A nanobody against a DUF2171 domain-containing protein from Oligoflexus

The target was a DUF2171 domain-containing protein from Oligoflexus, possibly a single domain of it: MAMDLALIKPNLLVQAKGTGPVPGLQGITVGSVDAVDGPFVKLRNNNGKNGGHYHWIHLDCVDYADDKAIYLKLTENEFRTVRLDTQPLHDH

The starting nanobody, numbered sequentially along its chain, was: QVQLVESGGGLVQPGGRLRLSCAASGFTSEIKYVQWYRQSPGTERELVAAILTGLGITDYGDSVKGRFTISRDNAKTTVYLEMNSLKPEDTATYYCSALTSSGNYWGRGTQVTVSS

The two are predicted to dock like this:
Amino acid sequence: MAMDLALIKPNLLVQAKGTGPVPGLQGITVGSVDAVDGPFVKLRNNNGKNGGHYHWIHLDCVDYADDKAIYLKLTENEFRTVRLDTQPLHDH
Amino acid sequence: QVQLVESGGGLVQPGGRLRLSCAASGFTSEIKYVQWYRQSPGTERELVAAILTGLGITDYGDSVKGRFTISRDNAKTTVYLEMNSLKPEDTATYYCSALTSSGNYWGRGTQVTVSS
């Protein structure tokens, strides 16, 4: 599925689904958008205090975006499992 | 000892097909992303195909979409690149890479030559 990449803007929050028992109240911030990087969104770490850790999540994992955030199809635990911690190479 | 070994390259006529394999050994469950790249002398390295292991999401370079397919075996130790409708411009050294939690690993490459 192709997401409109224009909606993925720098500095938007990146929210995963929570793992708690209350559906629909479960967003948890896992970082912020740095840029679109090929088929990935590059994220700055939400904490930021340990100096510039980056993660990459595939664009197919993005459910939707608004003016505040992009929202992942993934729970926080799934995000931690599938995120990349090293720059993937990609076609330009 | 962690190793990636490519195989399946060779000489093939235009319109032919080949199946490349990237066999991983010494890895456990930590490979997160496997990619095939290619490079011809005097050109930049080009992404051919990629697979995200946890989700099975695949990506392809524009020049190979519809002709190449990346997949994994059931044991998840070997990644394949099935190449169909080969063209002379597909001639290159093909490398696989594996991105893990501890770093990126590369194979030594396998040569594919498409010529009459």

All structures and effects described here came from computed predictions, not from measurement.

The first candidate combined Y33L, L55I and I57L, and its predicted effect was very unfavorable for binding. In the starting binder, Y33 in CDR1 lay against the target's F40, L84 and P88. In CDR2, L55 touched target V82, and I57 touched target H58 and D60. The changes removed an aromatic ring and shifted the branching of the CDR2 side chains. No reliable binding pose emerged, so the starting design remained the running best.

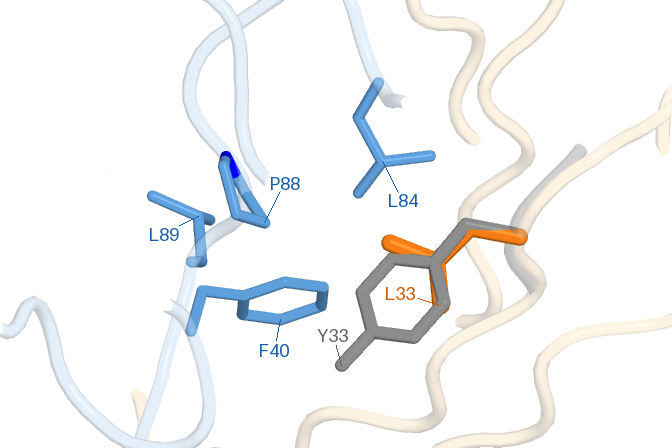
Y33L overlaid on the earlier pose near target F40, L84 and P88, with the old side chain gray, the new one orange and target residues blue. Here and below, any dashes link polar atoms that lie close in one sampled model; a bond that most other predictions lack is treated as absent in the text.

Y33W, Q35W and L99F, applied together, yielded a much looser predicted binder. Binder Q35 in CDR1 had hydrogen-bonded to the backbone of target L89, and L99 in CDR3 had rested on target L84. Larger rings may have crowded the interface, but the candidate's placement was too uncertain to tell.

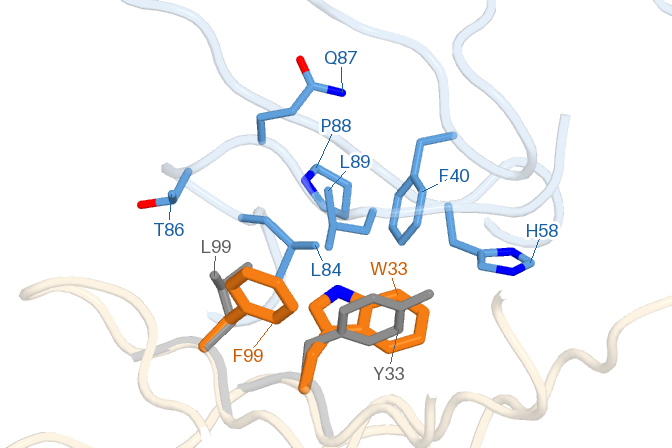
Y33W and L99F overlaid on the earlier pose near target F40, L84 and P88.

If L99G, G103Q and N104S were made in CDR3, the prediction indicated, binding would be severely compromised. Of these binder positions, only L99 had a steady contact, with target L84. Glycine removed that side chain and allowed more backbone freedom, a plausible cost, although no dependable pose was available to confirm it.

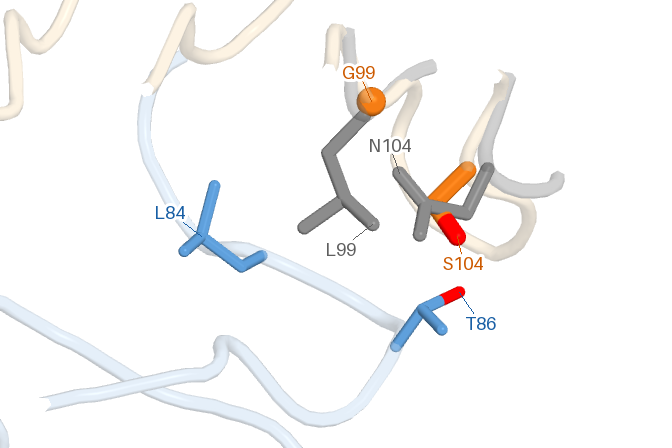
L99G and N104S overlaid on the earlier pose near target L84 and T86.

With K32L, Y33P and L99F, modelled binding came out far weaker than for the running best. Binder K32 in CDR1 had hydrogen-bonded to the backbone of target T81 and R83 while leaning on L84. A leucine side chain cannot donate such bonds, and proline at 33 removed the ring while constraining the backbone. The complex could not be modelled with confidence, and the loss could not be assigned to one change.

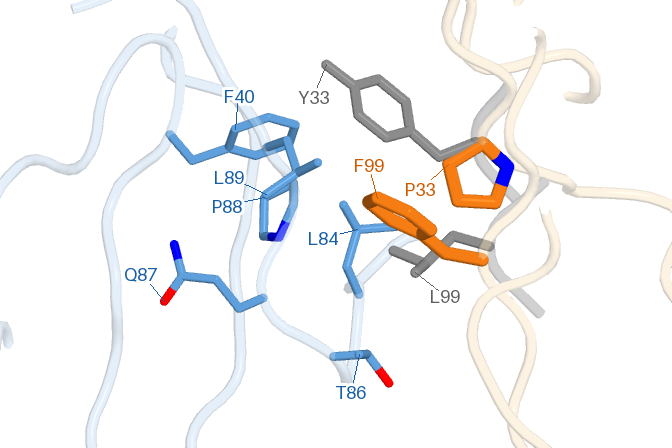
L99F and Y33P overlaid on the earlier pose near target F40, L84 and P88.

Y33D alone pushed predicted binding sharply downward. A short, charged side chain replaced the binder ring that had covered target F40, L84 and P88, and no trustworthy pose remained. Aspartate is costly to take out of water and offers little nonpolar surface, so it was probably ill suited to this hydrophobic patch.

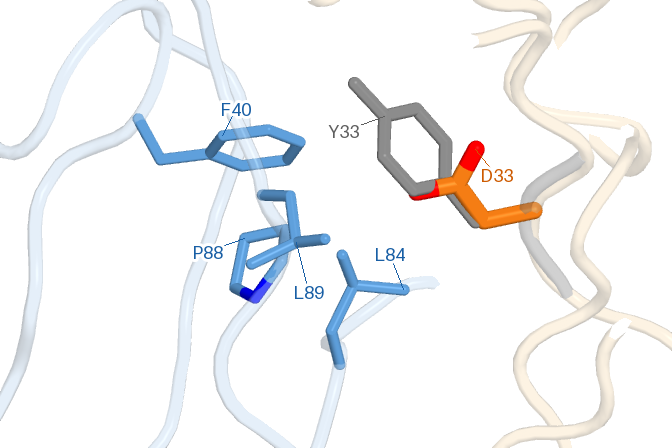
Y33D overlaid on the earlier pose near target F40, L84 and P88.

For K32Q, Q35F and I57V, the computed effect was strongly unfavorable. Glutamine at binder position 32 lacked lysine's reach and charge, phenylalanine at 35 could not hydrogen-bond to the backbone of target L89, and valine at 57 offered less surface to target H58 and D60. Any of these might have mattered, since the pose was unresolved.

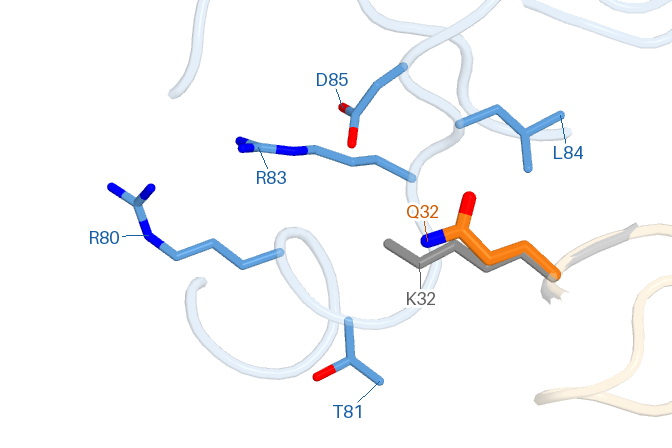
K32Q overlaid on the earlier pose near target T81, R83 and L84.

L52M, applied to this binder, gave a far looser predicted complex. Binder L52 in CDR2 had rested against target H58. Methionine is also nonpolar, though longer and more flexible, yet the candidate had no credible pose. The contacts did not explain so large an effect.

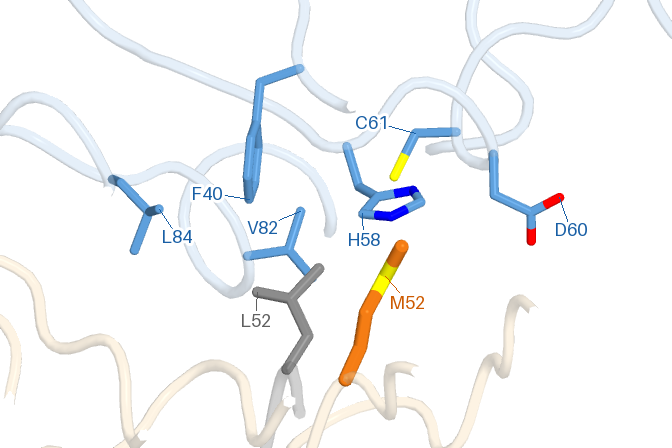
L52M near target F40, H58 and V82.

Were L55I, L99F and T100A made, binding would be expected to suffer. Binder L55 and L99 had covered target V82 and L84, respectively, while T100 in CDR3 had only grazed target T86. The nonpolar replacements differed in shape and may have fitted less well, but the pose was uncertain. The starting design was still the running best.

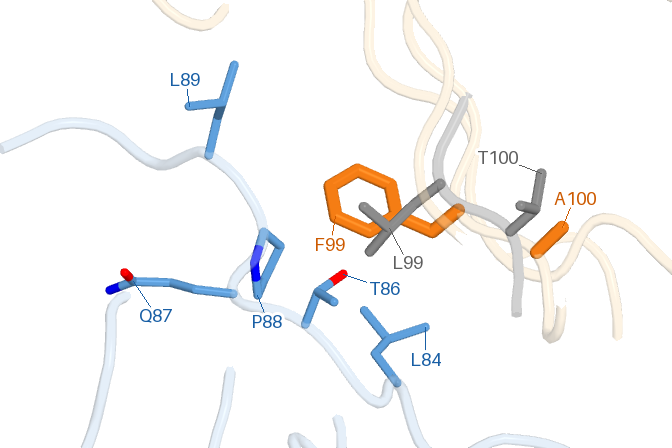
L99F and T100A near target L84, T86 and Q87.

With S29D, T53I and S97N, predicted binding came out far stronger, and this candidate became the running best. Binder D29 in CDR1 and I53 in CDR2 had no steady contact with the target, just like their predecessors, and N97 in CDR3 only brushed target L89. However, the unchanged binder N104 gained a hydrogen bond to the backbone of target Q87. The benefit may therefore have been indirect, through the positioning of CDR3, and no single change could be credited. All three were carried forward.

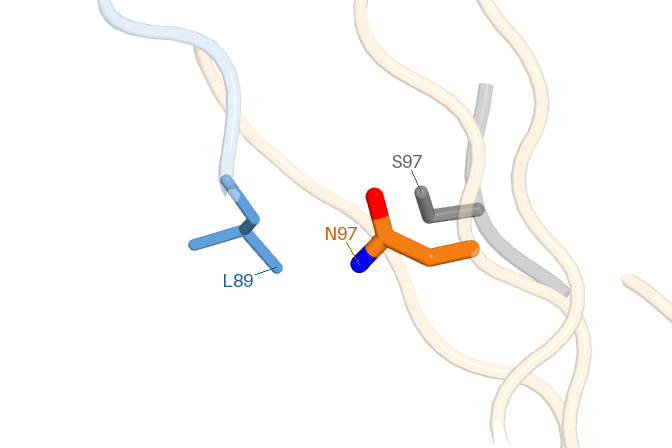
S97N beside target L89.

N104S drove computed binding steeply downward. In the running best, binder N104 had bonded to the backbone of target Q87 and lain against L89, whereas serine kept no steady contact. Serine can form hydrogen bonds too, but it was probably too short to match the reach of the asparagine amide.

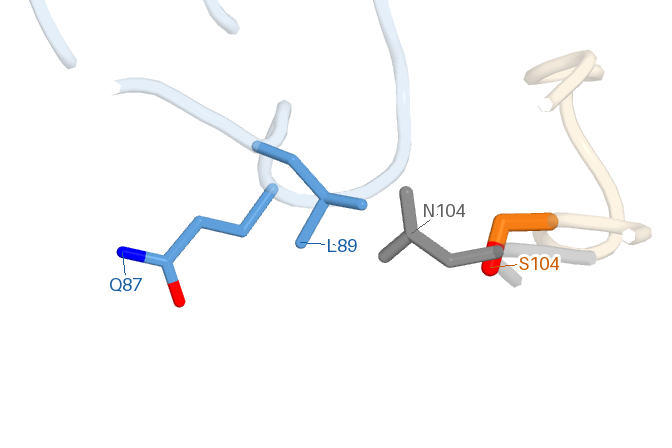
N104S beside target Q87 and L89.

The combination of D29G, S102T and N104T was predicted to be highly unfavorable. Binder T104 lost the hold on target Q87 and L89 and merely skimmed T86, position 102 lost its faint touch on T86, and position 29 stayed out of contact. Packing was also lost between binder Q35 and target L89, and between binder L99 and target L84 and Q87. A new salt bridge from binder K32 to target D85 apparently did not compensate.

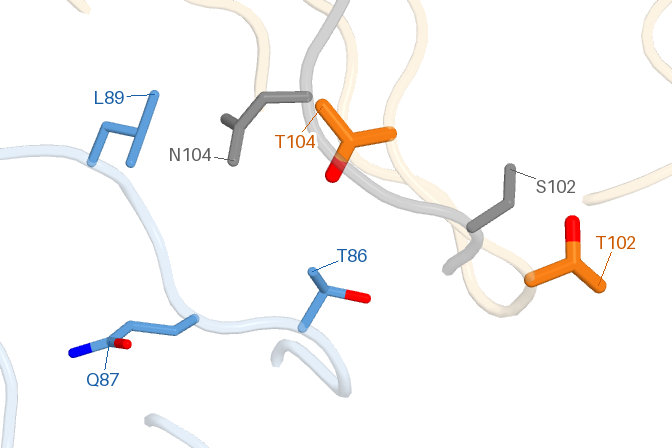
N104T and S102T near target T86, Q87 and L89.

L52Q, D59S and S101H together yielded a much looser binder in the model. In the running best, binder L52 had touched target L84, D59 in CDR2 had hydrogen-bonded to target H58 and rested on P39, and S101 in CDR3 had grazed target T86. Losing the carboxylate that paired with the histidine was one possible cause, but no reliable pose was found.

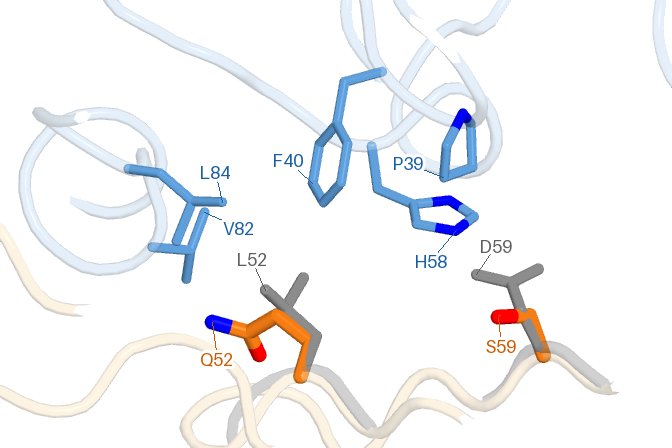
D59S and L52Q overlaid on the earlier pose near target P39, H58 and L84.

If Q35W, L55F and T100H were made, predicted binding would be badly impaired. Binder Q35 had bonded to and packed against target L89, L55 had met target V82, and T100 had bonded through its backbone to target T86. Each change introduced a ring where space may have been limited, though the doubtful pose left crowding as a conjecture.

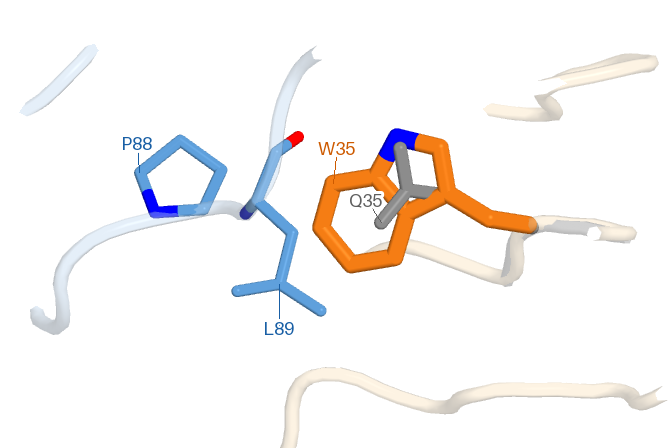
Q35W overlaid on the earlier pose near target P88 and L89.

With N97S, S102T and N104T, modelled binding came out weaker than for the running best. None of the new binder side chains held a steady contact, so the bond from position 104 to target Q87 was gone. Binder K32 gained a salt bridge to target D85 but lost its bond to the T81 backbone, and binder Q35 no longer packed against target L89. Again the salt bridge did not appear to replace the backbone bonds.

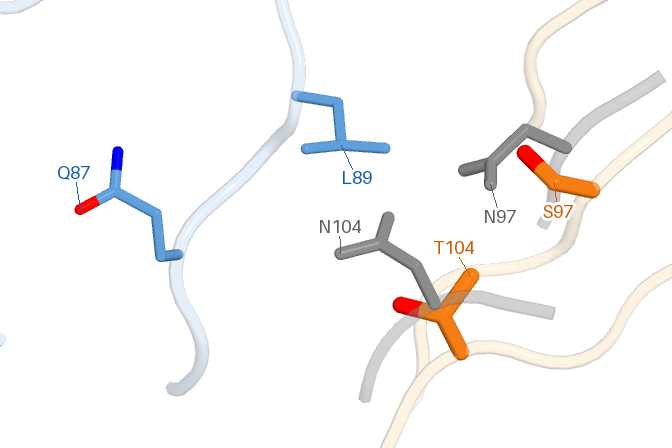
N104T and N97S near target Q87 and L89.

K32N, N97S and N104T pushed expected binding downward. Binder N32 still touched target L84 but made no bonds to the backbone of T81 and R83, probably for lack of length. Binder S97 lost its light contact with target L89, T104 only brushed that residue and lacked the Q87 bond, and L99 came away from target L84. The separate costs could not be distinguished.

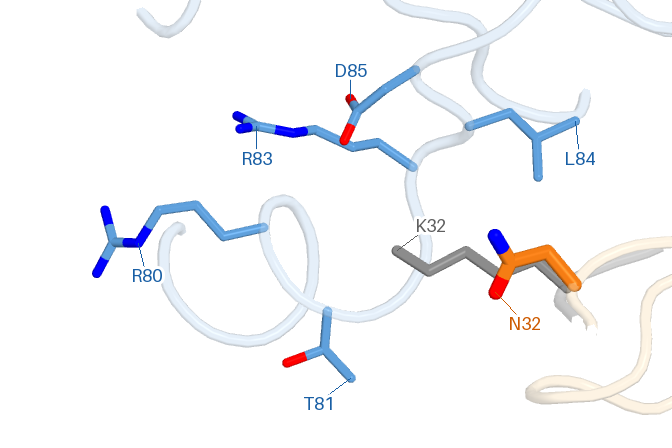
K32N near target T81, R83 and L84.

For Y33K, L55F and S101T, the predicted effect was markedly unfavorable. Lysine replaced the binder ring that had faced target F40, L84 and P88, phenylalanine added bulk where the binder met target V82, and threonine enlarged a side chain that had just reached target T86. A charge at 33 seemed a poor match for a nonpolar patch, as with Y33D, but the pose could not be trusted.

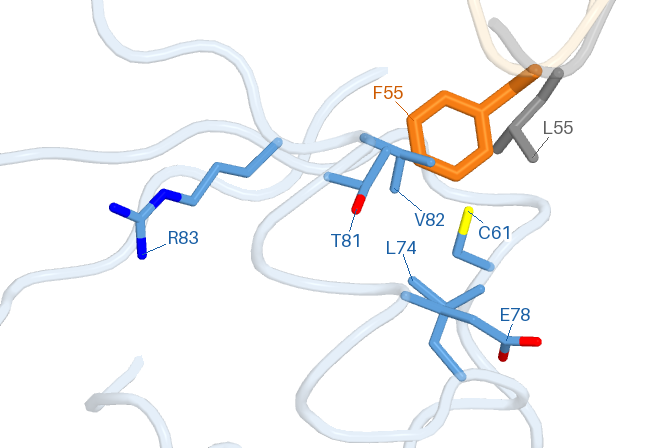
L55F overlaid on the earlier pose near target T81, V82 and R83.

Y33W, L55N and D59Y, applied to the running best, gave a far looser computed complex. The binder now had a larger ring for the target's F40 patch, a polar amide for V82, and no carboxylate for H58. No convincing pose emerged, so tryptophan at 33 could not be judged apart from its companions.

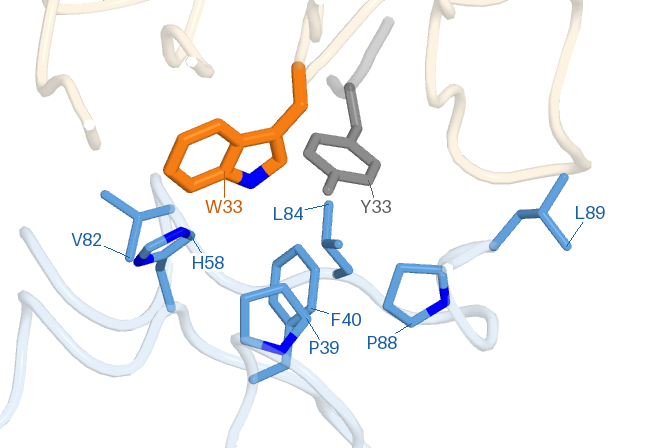
Y33W near target F40, L84 and P88.

If G54I were made, the model suggested, binding would be improved. Binder G54 in CDR2 had made no steady contact, whereas isoleucine packed against target T81 and V82. Nearby, binder L52 gained contacts with target F40 and H58. The branched nonpolar side chain probably covered helical surface that glycine had left unused, and it may also have settled the loop. This candidate became the running best.

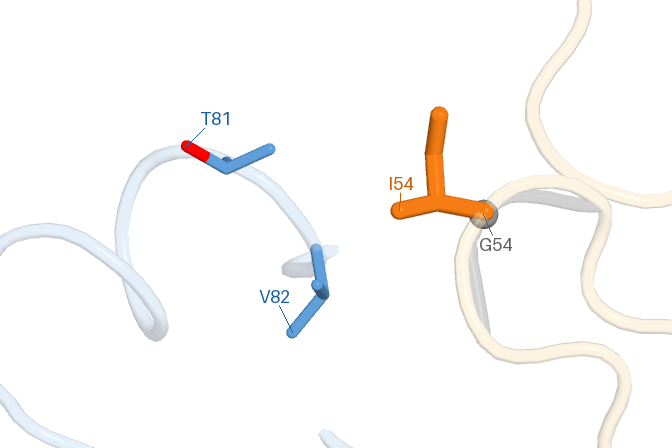
G54I beside target T81 and V82.

With T28A, L52T and S102T, predicted binding came out stronger than for the running best, and all three changes were kept. Binder position 28 in CDR1 remained out of contact, and T102 grazed target T86 as serine had. The smaller binder T52 retained target F40 but gave up H58 and L84. The contacts did not account for the gain, and no change was isolated as its source.

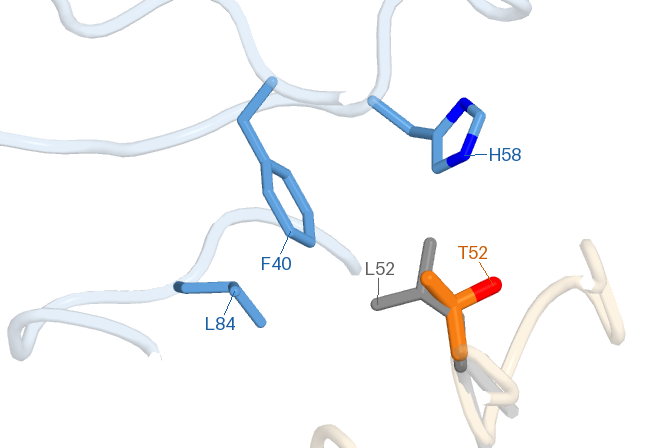
L52T near target F40, H58 and L84.

That last candidate was the best overall, with a confidently modelled interface and far better predicted binding than the start. It carried T28A, S29D, L52T, T53I, G54I, S97N and S102T: QVQLVESGGGLVQPGGRLRLSCAASGFADEIKYVQWYRQSPGTERELVAAITIILGITDYGDSVKGRFTISRDNAKTTVYLEMNSLKPEDTATYYCNALTSTGNYWGRGTQVTVSS

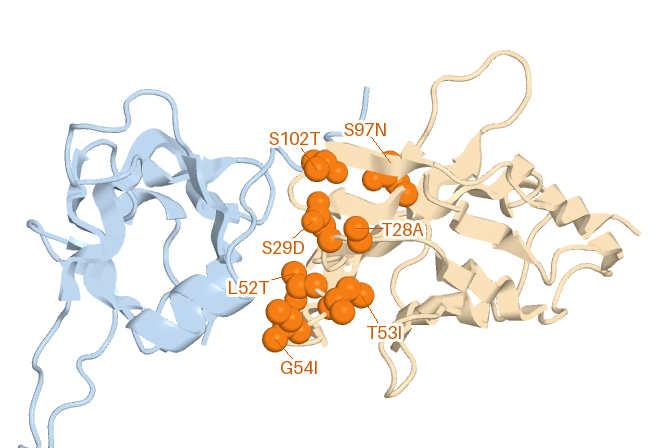
The final complex, with the target pale blue, the binder pale orange and side chains that differ from the start as orange spheres.

The predictions favored a binder that combined nonpolar packing with hydrogen bonds to the target's backbone from T81 to D91. For packing, they favored tyrosine at binder position 33 against target F40, L84 and P88, leucine at 99 along target L84 and T86 to P88, and aliphatic side chains at 54 and 55 over target V82. Target L89 was enclosed by binder Q35 and N104 together with framework residues Y37 and W106.

For hydrogen bonds, the models favored a long lysine at binder position 32 for the backbone of target T81 and R83, and an asparagine at 104 for that of Q87. The backbones of binder T100 and L47 bonded to target T86 and D91, respectively. On the target's strand, H58 was met by binder D59 and I57.

The clearest changes to avoid, each predicted to be costly alone, were aspartate at binder position 33, methionine at 52 and serine at 104. Larger rings at 33, 35, 55 and 99, and a shorter side chain at 32, also appeared only in candidates predicted to be weaker, though always alongside other changes. The predicted gains came with the contacts of binder K32 and Y33 preserved, and with changes mostly at positions that had touched the target little or not at all.